Biochemist: This site on the DUF3791 domain-containing protein from Prevotellaceae mixes greasy isoleucine and phenylalanine side chains with charged ones. How does a minibinder cover the former without stranding the latter away from water?

The target is: MDKIRYINMCITQFGKAFGMPSDMSFNYLKEHKALDFIDECYAAEHLLSLDDAIHDMLIISRRNGGTI

The starting binder is: QKKSDDDKWFESWASILIKMIKEMKLSSDEIKEYLLEFAYLMDLDIDDVDTDDTDDTDDTDDIIRLADKVVKAVKDKDDPKDALKEFVKAVLA

Here is the predicted structure of the unmutated complex.
Amino acid sequence: MDKIRYINMCITQFGKAFGMPSDMSFNYLKEHKALDFIDECYAAEHLLSLDDAIHDMLIISRRNGGTI
Amino acid sequence: QKKSDDDKWFESWASILIKMIKEMKLSSDEIKEYLLEFAYLMDLDIDDVDTDDTDDTDDTDDIIRLADKVVKAVKDKDDPKDALKEFVKAVLA
């Protein structure tokens, strides 16, 4: 699976899960370092279920100032 | 007359890709490979038997050239939106 394709899927599915448009999802996840996390940890994260990856992004975002 | 959900999805996807190119540290090779893979997936719904990695078609060559324009714009720190729009048109045609 291509890394960029995976990250794009994470962005869109996170937005879907929390009711935000994909552009808001990108801004939220990037601002709170969750996209940096997925990018750095791609080797492990792309092997997880999507639900697990979304949960990880939520946890990382909350640790970095996210309010969701 | 409303465009299909695929067209709306594709424009949203293109917008996200542009943001990723501008704001994430993606290599030129990663961007090109993703654009070429996406182009193959769109052709694969139409012509998946003919798409081995060595098979060249006129449409595929145009898509590869447009993907290179997007990658070049990213490398030059230019706005890739026009190049990506042409890429989306080529894929949807």
């Amino acid at each position: 699976m291509d890394k960029i394709r995976y990250i794009n899927m994470c962005i869109t599915q996170f937005g879907k899960a929390f009711g935000m448009p994909s552009d808001m999802s990108f801004n939220y996840l990037k601002e709170h370092k969750a996209l940096d996390f997925i990018d750095e940890c791609y080797a492990a994260e792309h092997l997880l279920s999507l639900d697990d990856a979304i949960h990880d992004m939520l946890i990382i975002s909350r640790r970095n100032g996210g309010t969701i | 007359q409303k465009k299909s959900d695929d067209d709306k999805w594709f424009e949203s996807w293109a917008s996200i890709l542009i943001k990723m190119i501008k704001e994430m540290k993606l290599s030129s090779d990663e961007i090109k490979e993703y654009l070429l893979e996406f182009a193959y997936l769109m052709d694969l719904d139409i012509d998946d038997v003919d798409t081995d990695d060595t098979d060249d078609t006129d449409d595929t060559d145009d898509i590869i050239r447009l993907a290179d324009k997007v990658v070049k714009a990213v490398k030059d720190k230019d706005d890739p939106k026009d190049a990506l729009k042409e890429f989306v048109k080529a894929v949807l045609a």

Structural biologist: All the structures and binding effects here are computed, not measured. The starting binder has no reliable placement on the target. It is our first baseline, and any candidate that improves on the baseline replaces it.

Biochemist: What does A14L+S15I do?

Structural biologist: Predicted binding is improved, and both substitutions carry forward. Neither of these first-helix residues touches the target consistently, so contacts don't explain the gain.

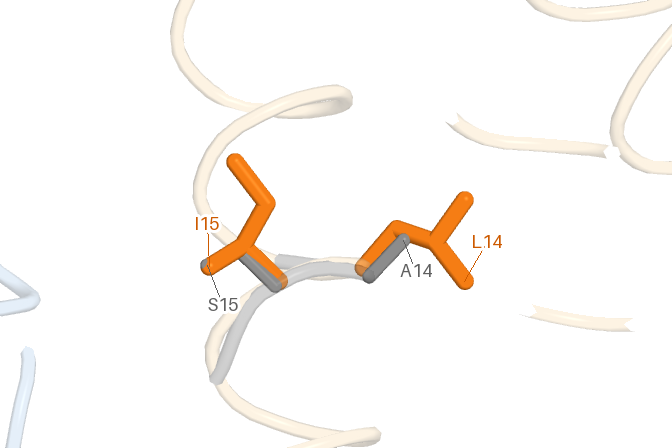
A14L+S15I, with no target residue near enough to draw; close-ups show old side chains in gray, new ones in orange and target residues in blue. Throughout, dashed lines are the polar contacts of just the one model drawn; the discussion ignores those that don't recur across predictions.

Biochemist: And E23F+E37Q?

Structural biologist: Computed binding goes down sharply. In the baseline, binder Glu23 on the first helix rests against target Phe26, while Glu37 on the second sits near the like-charged target Asp2. An aromatic partner and less repulsion sound helpful, yet the binder can no longer be placed reliably.

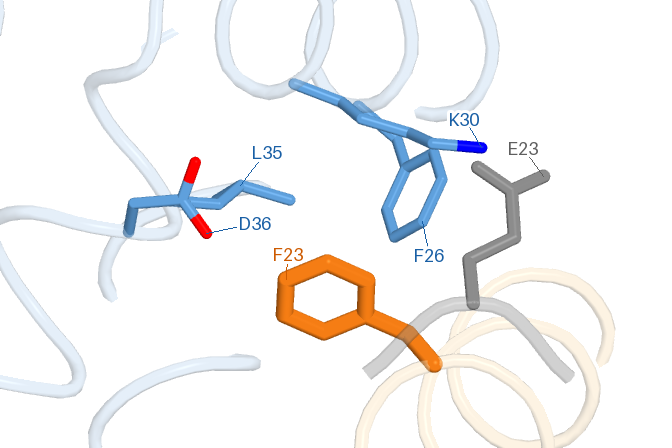
E23F with target Phe26, Lys30, Leu35 and Asp36.

Biochemist: What about E23D+Y34L+E37L?

Structural biologist: Predicted binding is greatly reduced, again without a dependable pose. This shortens binder Glu23, removes the charge at 37 and replaces the second helix's Tyr34, which lies against target Asp2, Ile4 and Arg5. Their effects can't be separated.

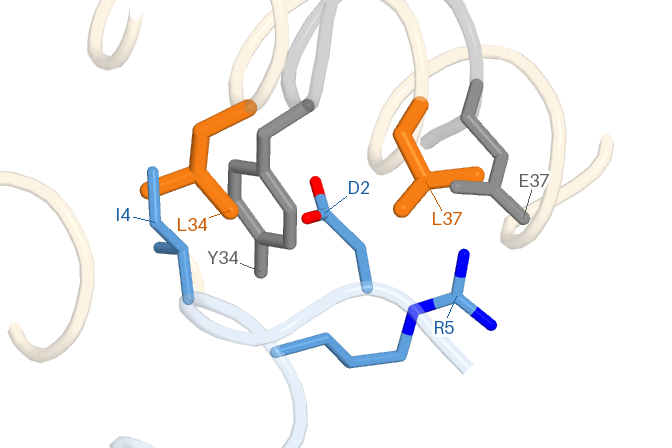
Y34L+E37L laid onto the earlier design's pose, with target Asp2, Ile4 and Arg5.

Biochemist: How does S12D+I16V fare?

Structural biologist: Computed binding goes up, giving a new baseline. On the binder's first helix, Asp12 meets target Ser22, which serine only grazes. Val16 keeps isoleucine's contacts with target Asn8, Ile11 and Ser22 but gives up target Phe26. Either the longer reach at 12 or a trimmer fit at 16 could help.

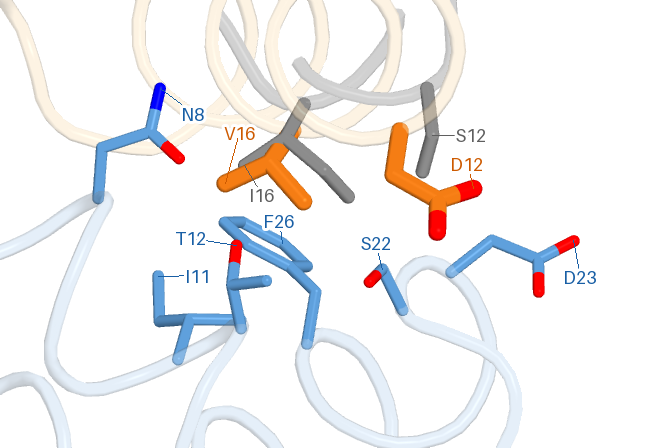
S12D+I16V with target Asn8, Ile11, Ser22 and Phe26.

Biochemist: What happens with K19L+Y34V?

Structural biologist: Predicted binding is greatly improved, and both are kept. Leu19, on the binder's first helix, loses lysine's hydrogen bond to target Asn27 but stays against target Asp23 and Phe26, plausibly covering the ring without burying a charge. Binder Val34 keeps target Ile4 and lets go of Arg5, which now forms a salt bridge with binder Glu37. Binder Val16 also reaches target Thr12, and binder Lys75 meets target Asp23, so the benefit may be widely spread.

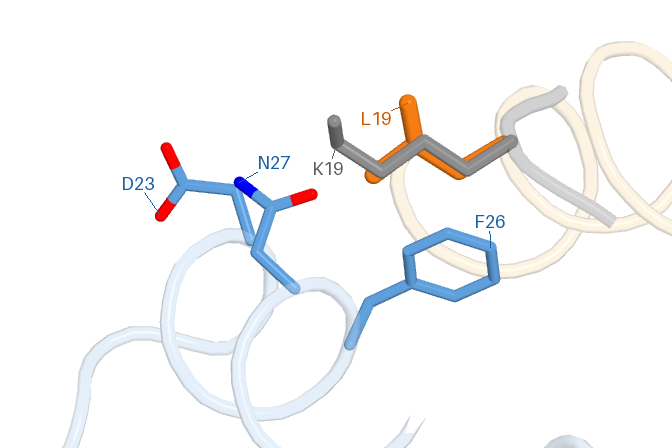
K19L with target Asp23, Phe26 and Asn27.

Biochemist: And E23H+L26F?

Structural biologist: Computed binding goes down. Binder His23 touches target Phe26 and Lys30 as glutamate does, but lacks a negative charge to complement that lysine. In the binder's loop, Phe26 adds target Ile7 to leucine's contact with Ile4, while binder Glu30 loses Ile4. Neither substitution is kept.

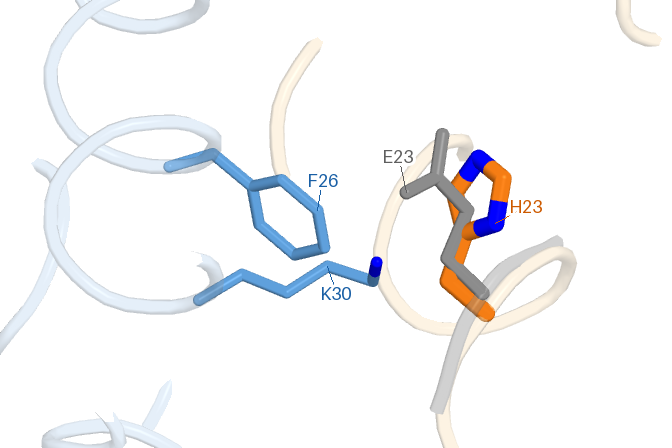
E23H with target Phe26 and Lys30.

Biochemist: What comes of K2S+W13Q?

Structural biologist: Predicted binding is improved, so this becomes the baseline. Binder position 2, in a loop, has no lasting target contact either way. On the first helix, Gln13 keeps the backbone hydrogen bond to target Asn8 while shedding tryptophan's packing there. The large ring seems dispensable, though the contacts offer no clear reason for a gain. Binder Val34 also picks up target Arg5.

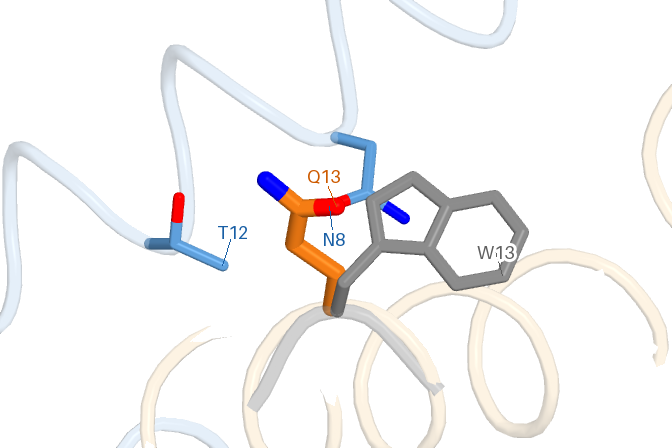
W13Q with target Asn8 and Thr12.

Biochemist: How about D12S+L19Q?

Structural biologist: Computed binding goes down steeply. Binder Ser12 only brushes target Ser22. Gln19 retains target Asp23 and Phe26 and hydrogen-bonds to Asn27, as lysine does, suggesting that this bond is a poor trade for a nonpolar side chain. New contacts appear elsewhere, including a salt bridge from binder Glu30 to target Lys3, but the backbone bond to target Asn8 disappears, along with contacts to target Thr12 and Lys30.

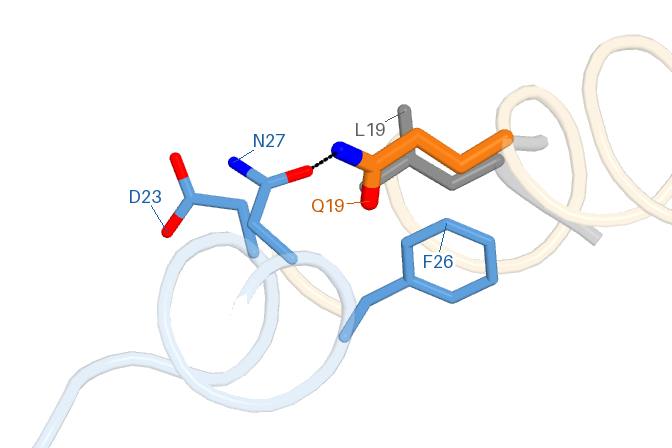
L19Q with target Asp23, Phe26 and Asn27.

Biochemist: What does E23H+D53E give?

Structural biologist: Predicted binding is reduced. Binder His23 still lies against target Phe26 and Lys30, but binder Lys75 loses its packing with target Asp23. Since the loop substitution at 53 is conservative and makes no consistent target contact, histidine is the likelier cause.

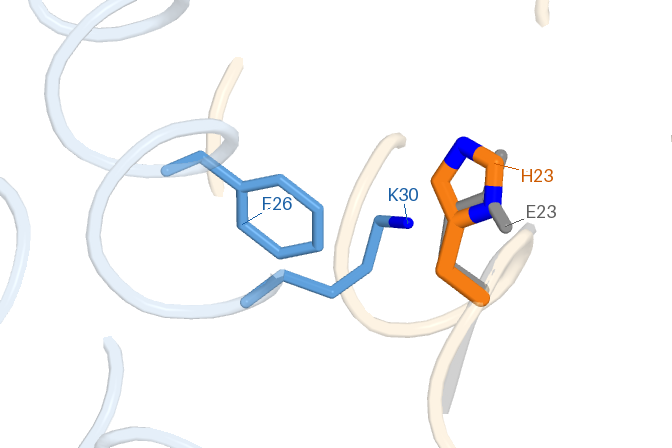
E23H beside target Phe26 and Lys30.

Biochemist: And E23Y+V34A?

Structural biologist: There is a large reduction in predicted binding. Binder Tyr23 keeps glutamate's neighbours without its charge, and the smaller Ala34 holds target Ile4 but no longer reaches Arg5. Fresh contacts, from binder Met24 to target Asp39 and binder Glu33 to target Met1, don't compensate.

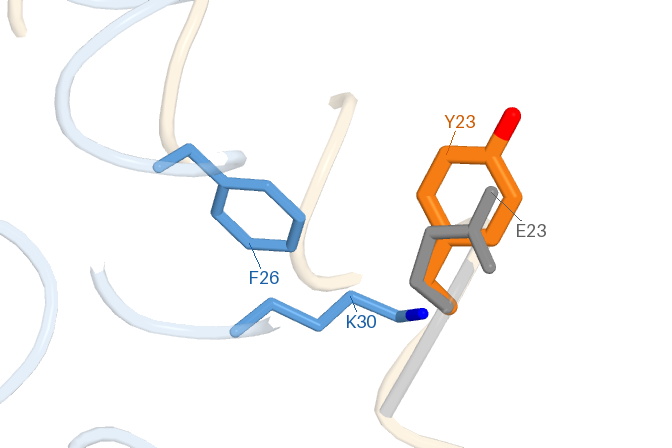
E23Y with target Phe26 and Lys30.

Biochemist: What about M20S+K75E?

Structural biologist: Computed binding goes far down, and the placement becomes uncertain. In the baseline, Met20 on the binder's first helix spans target Ile4, Ile7, Asn8 and Ile11, a mostly greasy surface that small, polar serine is unlikely to cover. Lys75, on the third helix, forms a salt bridge with target Asp23, which glutamate would repel. Either loss could be serious.

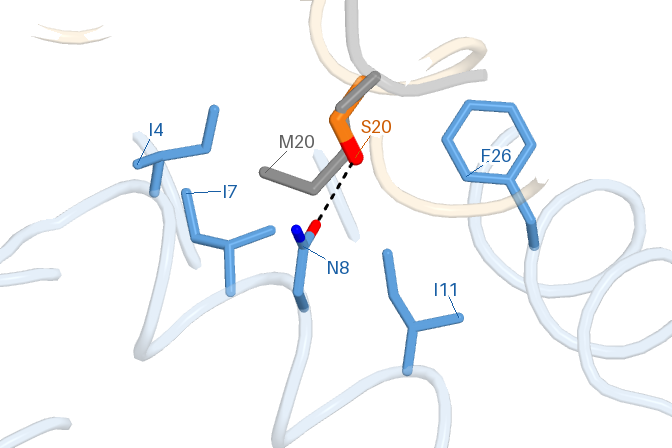
M20S with target Ile4, Ile7, Asn8, Ile11 and Phe26.

Biochemist: How does V34L+E37Y compare?

Structural biologist: Predicted binding is much reduced. Binder Leu34 keeps target Ile4 but loses Arg5, and Tyr37 replaces the salt bridge to that arginine with simple contact. On the first helix, Gln13 loses its bond to target Asn8, and Val16 loses target Asn8 and Thr12. Extra bulk on one helix may be unseating the other.

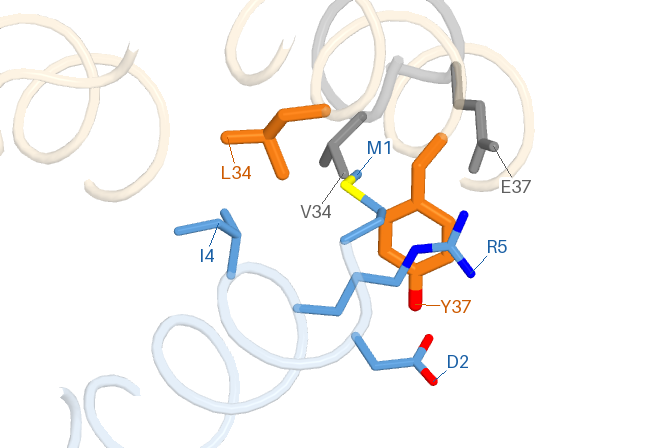
V34L+E37Y with target Met1, Asp2, Ile4 and Arg5.

Biochemist: And L19P+L26M+E37I?

Structural biologist: Computed binding goes down heavily, leaving no trustworthy pose. Proline lacks the backbone hydrogen a helix needs and may distort the binder opposite target Asp23 and Phe26. Isoleucine cannot form the salt bridge to target Arg5. Any effect of methionine, replacing a leucine that touches target Ile4, is obscured.

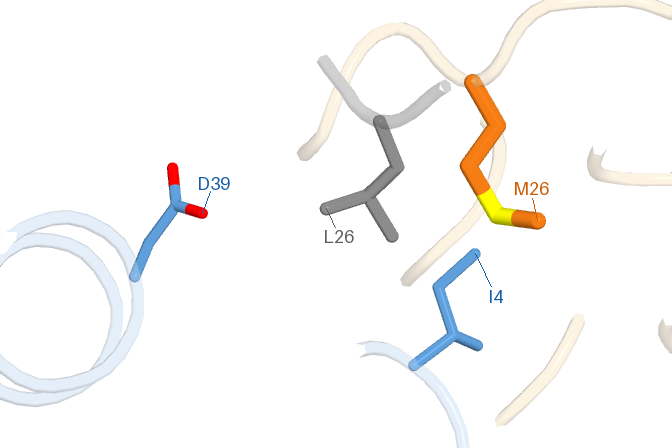
L26M with target Ile4 and Asp39.

Biochemist: What does E37W+K75H do?

Structural biologist: Predicted binding is strongly reduced. The salt bridges to target Arg5 and Asp23 both vanish. Binder Trp37 leans on target Met1 and Arg5, His75 has no persistent partner, and binder Val34 loses Arg5. Aromatic surface appears to be a poor replacement for these paired charges.

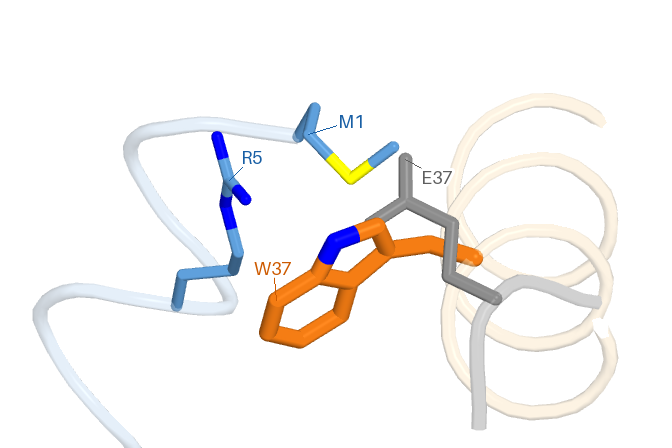
E37W with target Met1 and Arg5.

Biochemist: How about L19Y+I31A?

Structural biologist: Computed binding goes down a long way. Binder Tyr19 meets the same residues as leucine, while Ala31 on the second helix loses isoleucine's contact with target Ile4. Binder Glu37 gains packing against target Arg5, but Val34 loses it, and Lys75 no longer nestles against target Asp23. Crowding at 19 or a gap at 31 could be responsible.

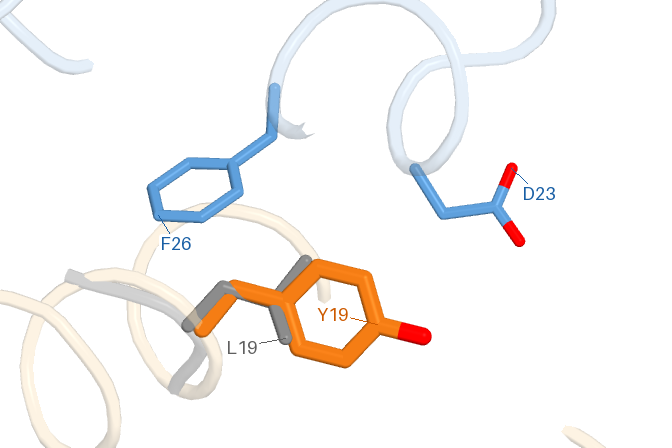
L19Y with target Asp23 and Phe26.

Biochemist: And V16M+E23D?

Structural biologist: Predicted binding is severely reduced, with no reliable placement. Binder Val16 fits among target Asn8, Ile11, Thr12 and Ser22, where methionine may be too long. Aspartate keeps the charge at 23 but may fall short of target Phe26 and Lys30.

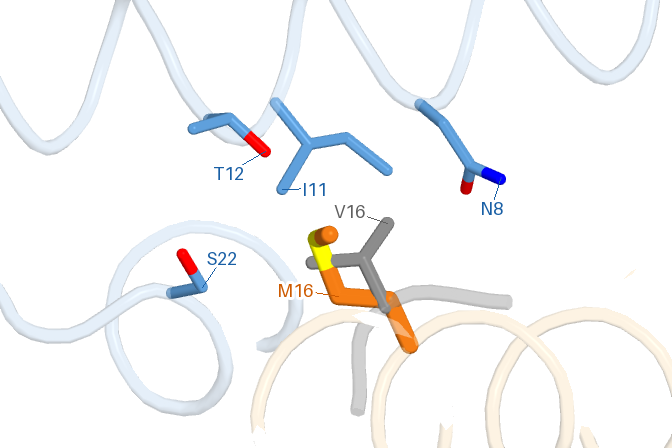
V16M with target Asn8, Ile11, Thr12 and Ser22.

Biochemist: What happens with W9D+K25P+L26F?

Structural biologist: Computed binding goes up, and all three enter the baseline. On the binder's first helix, Asp9 trades tryptophan's contact with target Gln13 for a salt bridge to target Lys16. Pro25, like lysine, only skims target Asp39, though it may stiffen the loop. Binder Phe26 covers target Ile7 as well as Ile4. No substitution earns sole credit, but this hints that histidine is the liability in E23H+L26F.

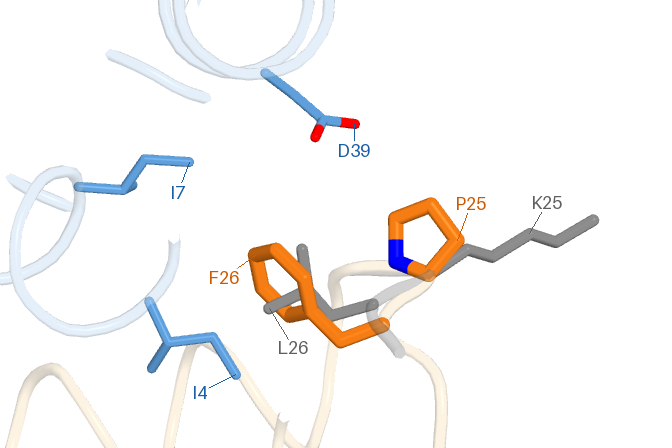
K25P+L26F with target Ile4, Ile7 and Asp39.

Biochemist: What about E11I+E23H?

Structural biologist: Predicted binding is greatly reduced. Binder position 11, on the first helix, has no stable target contact before or after. His23 keeps target Phe26 and Lys30, while binder Ile15 loses target Asp23. The missing charge at 23 may contribute, but contacts don't explain the size of the drop.

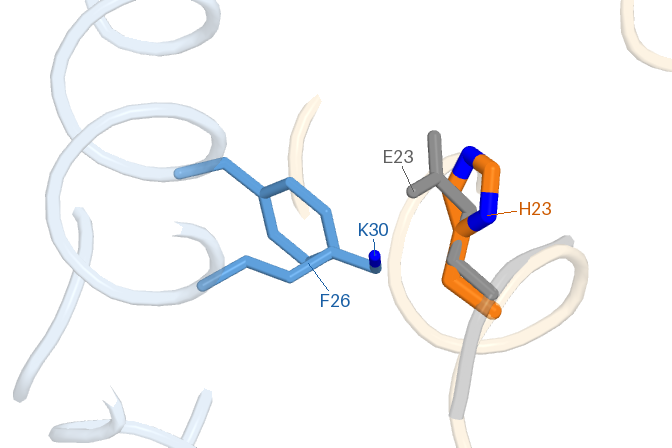
E23H alongside target Phe26 and Lys30.

Biochemist: And D12N+E30K?

Structural biologist: Predicted binding is essentially unchanged, so the baseline stays. Binder Asn12 touches target Ser22 without aspartate's hydrogen bond. Lys30, on the binder's second helix, keeps target Ile4 and adds Asp2, but approaches the like-charged Arg5. Binder Met20 also loses target Phe26. These effects may be small, or may cancel.

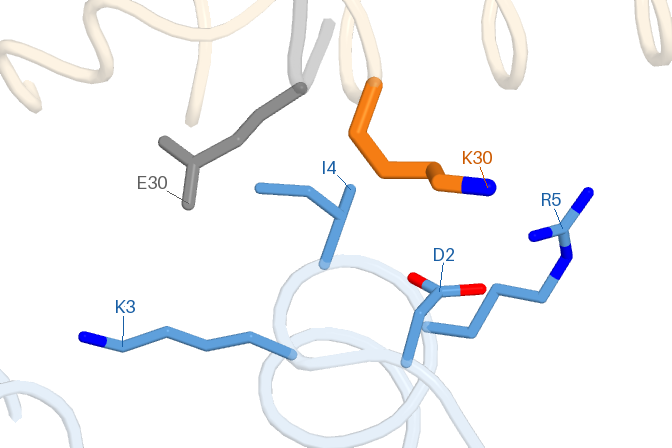
E30K with target Asp2, Lys3, Ile4 and Arg5.

Biochemist: Which candidate is best overall?

Structural biologist: The one that adds W9D+K25P+L26F to A14L+S15I, S12D+I16V, K19L+Y34V and K2S+W13Q. Its predicted binding is greatly improved over the start, and its interface is modelled with confidence.

Its sequence is: QSKSDDDKDFEDQLIVLILMIKEMPFSSDEIKEVLLEFAYLMDLDIDDVDTDDTDDTDDTDDIIRLADKVVKAVKDKDDPKDALKEFVKAVLA

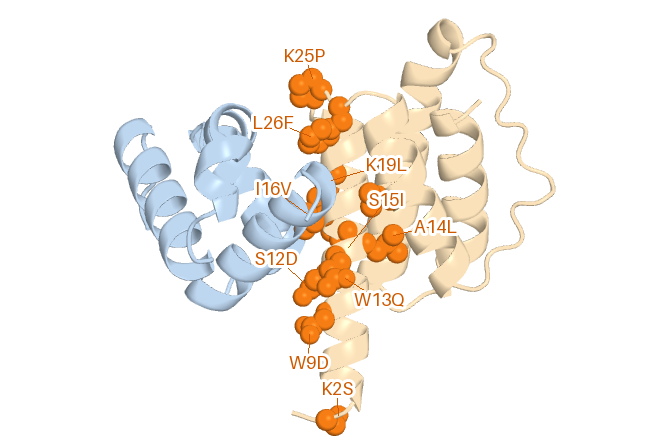
The whole final complex, with the target in pale blue, the binder in pale orange and side chains that differ from the start as orange spheres.

Biochemist: So what does this target want from a binder?

Structural biologist: The substitutions come in groups, so individual preferences are inferences. The predictions favor a closely fitted nonpolar centre: binder Met20 across target Ile4, Ile7, Ile11 and Phe26, compact Val16 beside it, and Leu19 against the target's ring. From the binder's loop, Met24 covers target Phe26 and Leu35, and a phenylalanine at 26 covers target Ile4 and Ile7. Valine seems the suitable size at 34.

Around that centre, they favor complementary charges, pairing binder Asp9, Glu37 and Lys75 with target Lys16, Arg5 and Asp23, respectively. They also favor glutamate at 23, beside target Phe26 and Lys30, and aspartate or perhaps asparagine at 12, against target Ser22. They argue against shrinking Met20 or Ile31, enlarging Val16 or Val34, putting polar residues or proline at 19, and replacing Glu23, Glu37 or Lys75, even when the replacement touches more of the target.